Side-chain substitutions in a 77-residue minibinder against ADP-L-glycero-D-mannoheptose-6-epimerase

The site on this target poses a mixed chemical problem. Greasy and aromatic side chains lie beside exposed backbone and a scatter of charged groups, so a binder must bury nonpolar surface while still offering polar partners where the target needs them. The target is ADP-L-glycero-D-mannoheptose-6-epimerase from Pseudomonadota, an enzyme that helps make the heptose units of bacterial lipopolysaccharide. Both the structures and the outcomes described here were computed by models, and nothing was measured in a laboratory.

Target sequence: MFDQYVRNILPEAKSPVCGFRYFNVYGPRENHKGSMASVAFHLNNQILKGENPKLFAGSEHFRRDFVYVGDVAAVNIWCWQNGISGIYNLGTGNAESFRAVADAVVKFHGKGEIETIPFPEHLKSRYQEYTQADLIKLRSTGYDKPFKTVAEGVAEYMAWLNRK

Starting binder sequence: DEEIKKLLKKALKEAVKDYYTISKEELEKVGISKPKPRSKGSPTYIYQLVVEIDGELKVFLGYVNLNTKEVEINFMG

The two are predicted to dock like this:
């Protein structure tokens, strides 16, 4: 009697489904991406080879929403644990320059001077100046933890990549 | 010069194949910078590559060893 009652009031619940629009994700275990790995990954490799890190001209002007993979995981776990469903932007909500990424890599290593590679002249005005996640929907679910900055996340990633 | 550009475009298409399909027309329109030597005395030269994929410009570094013709492509944004 009681067991049948309990089964009758536990309807088939739809499993939570979260989809994410990822911004510029970086962090551990991206080496399988090869050429398509993050800027921070490639800059670290350049310094390890004894080269100066290389960025395109204007890298201090162009900004992206760089999100550390640890924060990506935290949002995914939050959504799973709290039964959140929907499609959300997953970025920090702040745009930082490509130069800021390079500066953080150089700071970790304590060496390397950033070299500028020319940008094809007629295409520079068409290159998107910035991307930035709109987090209003994600925040409305109750997710309130701060995201790492480029300085914080890149430092953590460089420590992971260069651990013995 | 035209040989180097063909090498870079071929390498770019191969480098992104698991992420993007670049059409022949998109590949022909790839913006390629003036070269810069990788380091003093290096046979390797560095190029900035800019390609439009799905309406967005994507930026790559291309390394070409002028002696061996080996090419490396790295995504920058």
């Amino acid at each position: 009697m009681f067991d049948q009652y309990v089964r009758n009031i536990l309807p088939e619940a739809k499993s939570p489904v979260c989809g994410f629009r990822y911004f510029n994700v970086y962090g551990p275990r991206e080496n399988h991406k090869g050429s398509m790995a993050s800027v921070a990954f490639h800059l670290n490799n350049q310094i390890l080879k004894g080269e100066n890190p290389k960025l395109f001209a204007g890298s201090e002007h162009f900004r992206r929403d760089f999100v550390y993979v640890g924060d990506v995981a935290a949002v995914n776990i939050w959504c799973w644990q709290n039964g959140i469903s929907g499609i959300y932007n997953l970025g920090t909500g702040n745009a930082e320059s490509f130069r800021a990424v390079a500066d953080a890599v150089v700071k970790f290593h304590g060496k390397g001077e950033i070299e500028t590679i020319p940008f094809p002249e007629h295409l520079k005005s068409r290159y998107q100046e910035y991307t930035q996640a709109d987090l209003i929907k994600l925040r409305s679910t109750g997710y309130d933890k701060p995201f790492k900055t480029v300085a914080e996340g890149v430092a953590e990633y460089m420590a992971w990549l260069n651990r013995k | 010069d035209e040989e180097i550009k063909k090498l870079l475009k071929k390498a770019l298409k191969e480098a992104v194949k698991d992420y993007y399909t670049i059409s022949k027309e998109e590949l022909e329109k790839v913006g390629i910078s003036k070269p810069k030597p990788r380091s003093k005395g290096s046979p390797t030269y560095i190029y900035q590559l800019v390609v439009e994929i799905d309406g967005e410009l994507k930026v790559f570094l291309g390394y070409v060893n002028l002696n061996t013709k080996e090419v490396e492509i790295n995504f920058m944004g």

In the starting design, the binder's first two strands covered a nonpolar patch formed by target residues F56, I117, F119, P120 and L123. Around this patch, binder R38 formed a salt bridge with target E51, and binder E52 formed one with target R126. Binder V16, Y19, Y20, F60 and F75 gathered around target M36, while the backbone of the last binder strand hydrogen-bonded to target S35 and Y127.

The first design carried the mutations I46F and L57R, on the first and second binder strands. The predicted effect was negative. F46 kept the contacts of I46 with target K54 and I117, and R57 still lay against target L123, R126 and Y127 while adding F119. A likely reason is that R57 brought positive charge next to target R126, although I46F may have contributed. The starting design remained the working design.

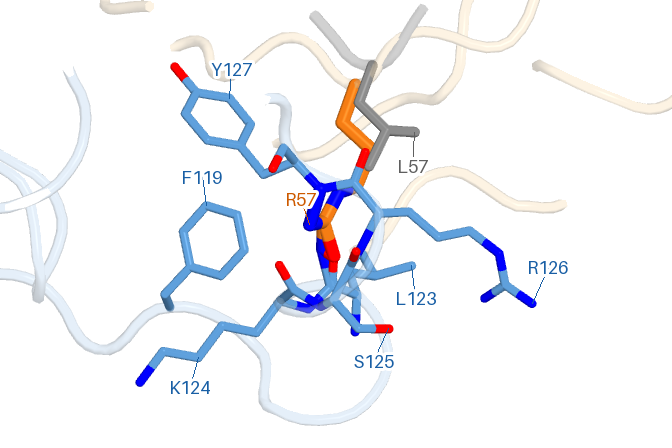
Close-up of L57R, with the old side chain in gray, the new one in orange and target residues F119, L123, K124, S125, R126 and Y127 in blue. In every panel, a dashed line is a polar contact in that particular model; the text counts only contacts that most of the models share.

The second design combined V59I, on the second strand, with M76W, on the third. The predicted effect was strongly negative. I59 held the same target neighbors as V59, namely F56, F119 and Y127. W76 reached well beyond the V39 contact of M76, to target H42, L43 and F56. More contact did not help here, perhaps because the bulky tryptophan fitted poorly, but the pair was not separated. Neither mutation was kept.

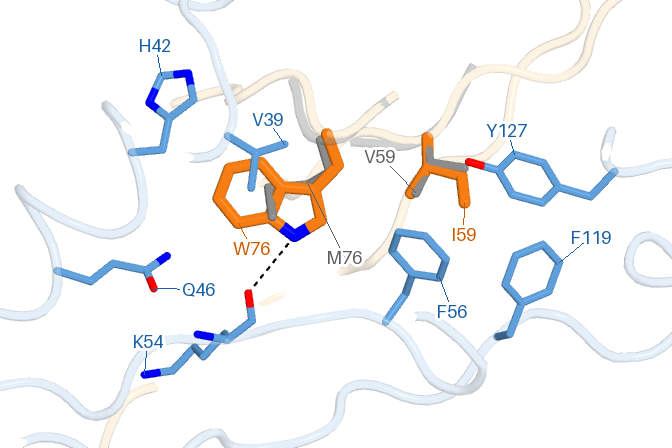
Close-up of M76W and V59I with target residues V39, H42, Q46, K54, F56, F119 and Y127.

The third design tested E52Y on the first strand, and the predicted effect was neutral. E52 had paired its negative charge with target R126, whereas the uncharged Y52 only grazed that residue. The salt bridge therefore seems to have added little to the predicted binding, and the working design kept E52.

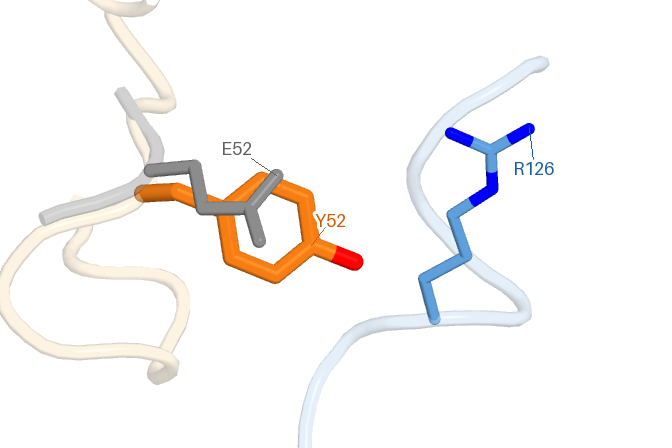
Close-up of E52Y with target residue R126.

The fourth design joined K34I, in a binder loop, to F60L, on the second strand. The predicted effect was negative. K34 had been only marginally in touch with target P118, and I34 made no lasting contact. F60 had rested on target M36, while the smaller L60 scarcely reached it. The loss of aromatic surface at M36 may explain the result, though K34I cannot be excluded. Both mutations were dropped.

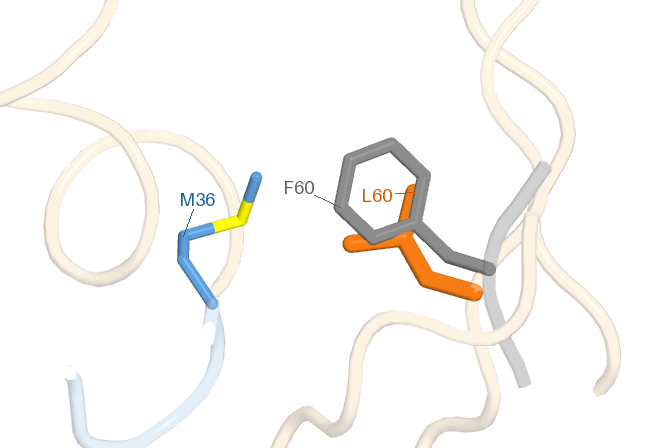
Close-up of F60L with target residue M36.

The fifth design carried Y20F, in a loop facing target M36. The predicted effect was neutral. Both side chains lay against M36, which suggests that the aromatic ring mattered there more than the hydroxyl. Y20 stayed in the working design.

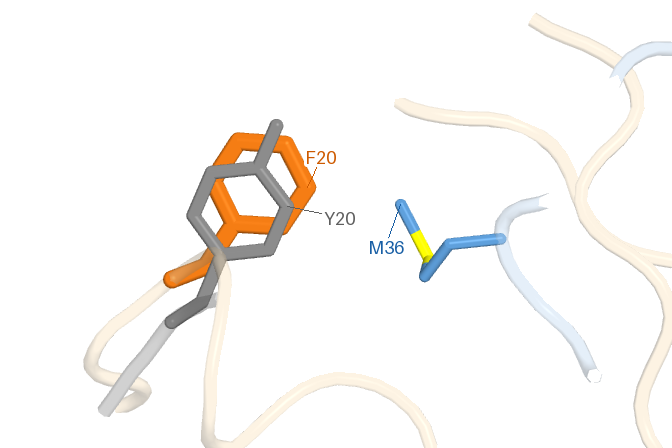
Close-up of Y20F with target residue M36.

The sixth design carried I32V, in another binder loop, and its predicted effect was also neutral. Isoleucine and valine alike made only light contact with target P120, so a small trim in size had little to disturb. The working design retained I32.

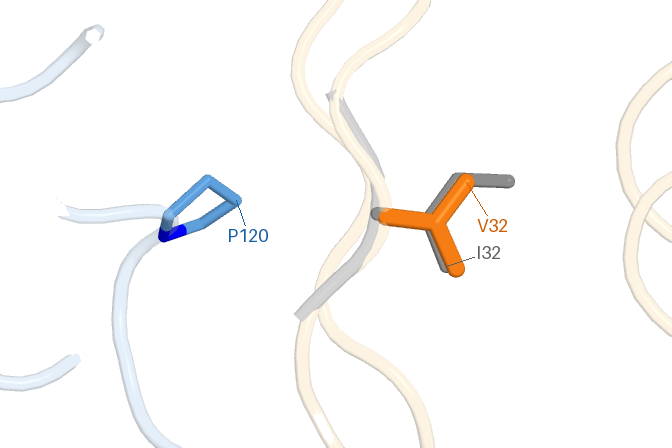
Close-up of I32V with target residue P120.

The seventh design paired V50K, on the first strand, with L61V, on the second. The predicted effect was strongly negative. V50 had been buried against target F119, P120 and L123, and L61 against target K54 and I117. The model could not place either replacement reliably. A charged lysine is poorly suited to a nonpolar pocket, which may account for much of the loss, but the share due to L61V is unknown. Both mutations were rejected.

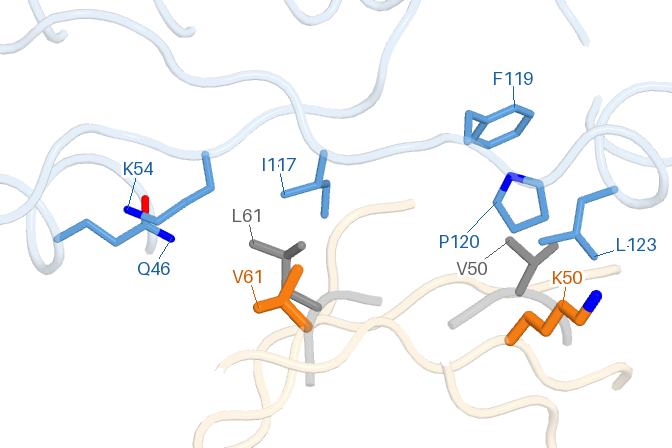
Close-up of V50K and L61V with target residues Q46, K54, I117, F119, P120 and L123.

The eighth design combined Y19K, in a loop, with E52D, on the first strand, and the predicted effect was neutral. Y19 had covered target K33 and M36, while K19 made only slight contact with M36. D52 preserved the salt bridge with target R126, as expected from its unchanged charge. Position 19 thus appeared tolerant, though an offsetting effect from E52D is possible. The working design was unchanged.

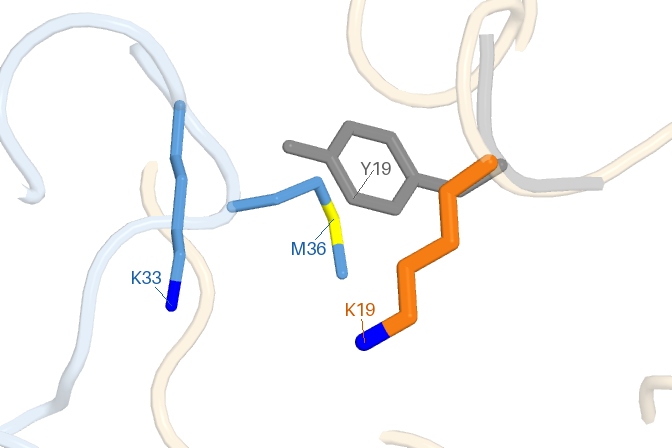
Close-up of Y19K with target residues K33 and M36.

The ninth design carried I46V on the first strand, and the predicted effect was positive. V46 kept the contacts of I46 with target K54 and I117. Elsewhere, the backbone of binder R38 gained a hydrogen bond to target K54, Q48 reached target F119, and M76 reached target F56. The slightly smaller side chain may have let the neighboring residues settle better. I46V was carried forward into the working design.

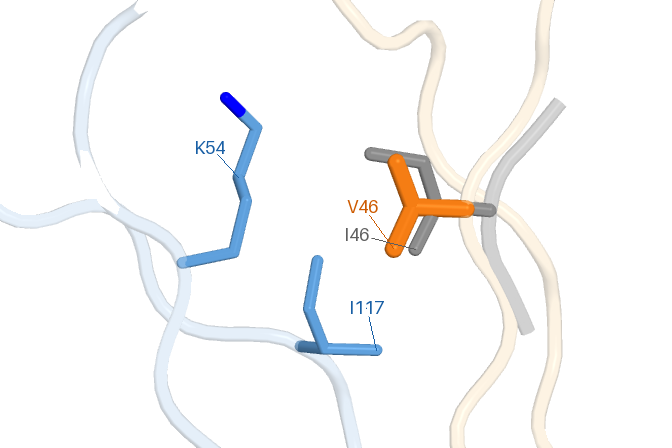
Close-up of I46V with target residues K54 and I117.

The tenth design added N74Q on the third strand, with a neutral predicted effect. N74 had touched target H42 and hydrogen-bonded to it. The longer Q74 still touched H42 but hydrogen-bonded to target Q46 instead. One polar partner was exchanged for another, which fits the absence of change. N74 was kept.

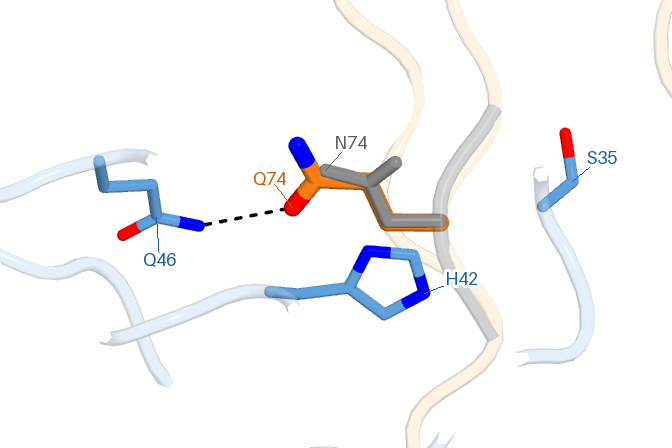
Close-up of N74Q with target residues S35, H42 and Q46.

The eleventh design added V16I on the binder's helix, and the predicted effect was neutral. V16 had sat against target M36, whereas I16 made only slight contact with it. The other residues around M36 may have compensated. V16 remained in the working design.

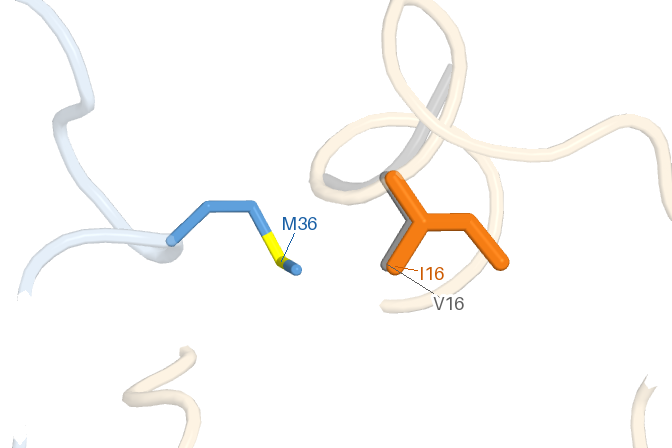
Close-up of V16I with target residue M36.

The twelfth design added L57M and Y63G, both on the second strand. The predicted effect was neutral. M57 kept the contacts of L57 with target L123, R126 and Y127, as might be expected of another flexible nonpolar side chain. G63 lost the hydrogen bond that Y63 had made to target Q46, which suggests that this bond was not essential, unless L57M offset its loss. Neither mutation was adopted.

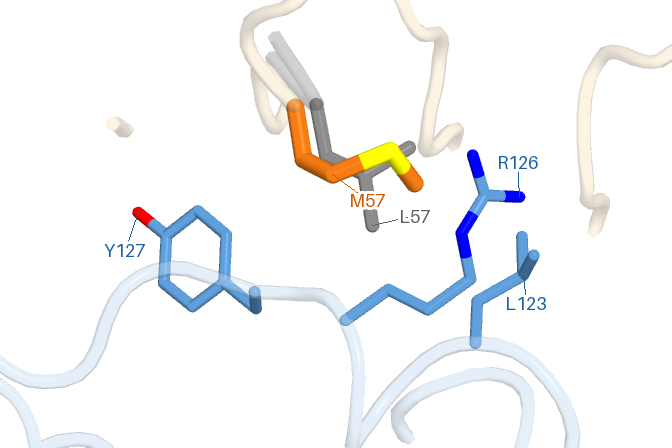
Close-up of L57M with target residues L123, R126 and Y127.

The thirteenth design added Y47I, on the first strand, and G77F, at the end of the third. The predicted effect was strongly negative. Y47 had made only slight contact with target I117, and I47 made none that lasted. F77 kept the backbone hydrogen bond to target Y127 and added contacts with target L55, F56 and F98. These gains did not pay off. Replacing glycine with a large ring may have caused crowding, but Y47I could also have played a part. Both were discarded.

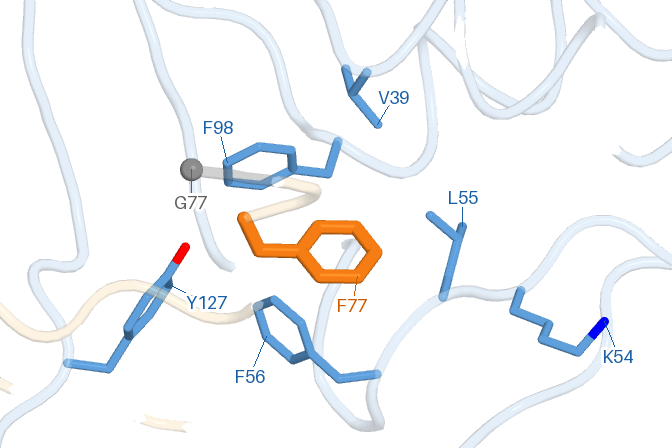
Close-up of G77F with target residues V39, K54, L55, F56, F98 and Y127.

The fourteenth design added Y19F in the loop near target M36, and the predicted effect was neutral. Y19 had contacted M36, and F19 contacted both M36 and target K33. The hydroxyl again appeared dispensable, in line with the tolerance seen when lysine was tried at this position. Y19 was kept.

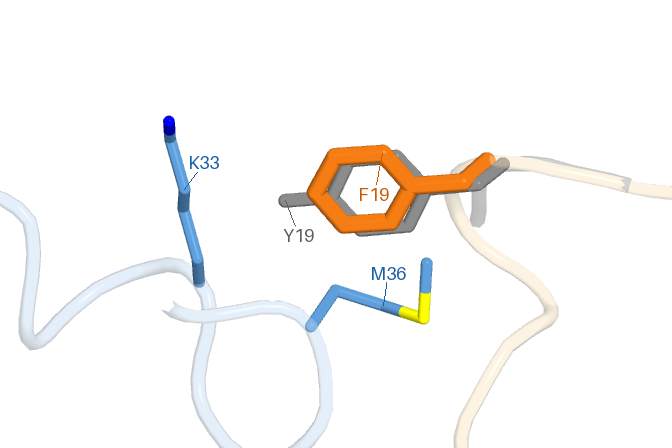
Close-up of Y19F with target residues K33 and M36.

The fifteenth design added I32V, in a loop, and Q48S, on the first strand. The predicted effect was positive. V32 touched target P120 as lightly as I32 had. Q48 had lain across target F56, I117, F119 and P120, while the much smaller S48 gave up that coverage and hydrogen-bonded to the backbone of target P118. Binder S33 also gained a hydrogen bond to that backbone. Since I32V alone had been neutral in the earlier working design, Q48S probably supplied most of the gain, although the two were not separated here. Both mutations were carried forward.

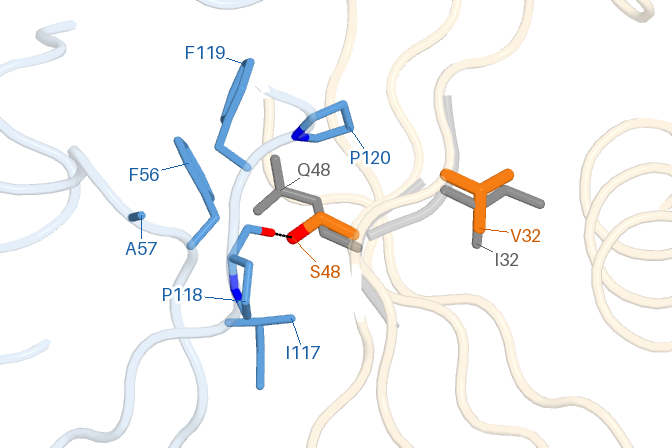
Close-up of Q48S and I32V with target residues F56, A57, I117, P118, F119 and P120.

This last design was the best overall. It differed from the starting design by I32V, I46V and Q48S, and its predicted binding was far better.

Final binder sequence: DEEIKKLLKKALKEAVKDYYTISKEELEKVGVSKPKPRSKGSPTYVYSLVVEIDGELKVFLGYVNLNTKEVEINFMG

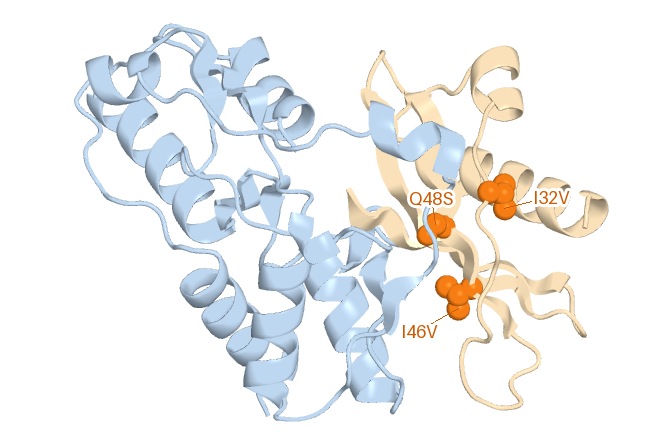
The whole final complex, with the target in pale blue, the binder in pale orange and the side chains that differ from the start as orange spheres.

Taken together, the predictions favor a binder that meets this target with a compact, nonpolar center and polar groups at its edges. At position 46, against target K54 and I117, valine was favored over isoleucine, and phenylalanine appeared only in a design that did worse. At position 48, small, polar serine was favored over glutamine, with some doubt because I32V came with it. Positions 50 and 61 are best left as valine and leucine over target F119, P120, L123, K54 and I117, and a charge at 50 is best avoided. Position 57 accepted leucine or methionine, whereas arginine beside target R126 featured in a worse design. Around target M36, position 20 accepted either aromatic residue and position 19 was permissive, while phenylalanine is the safer choice at 60. Position 74 suited a polar side chain near target H42 and Q46. The salt bridge from position 52 to target R126 appeared optional. Finally, large aromatic residues at 76 and 77 are best avoided: both came in paired mutations that fared much worse, despite adding contacts. On this surface, fit seemed to count for more than the amount of contact.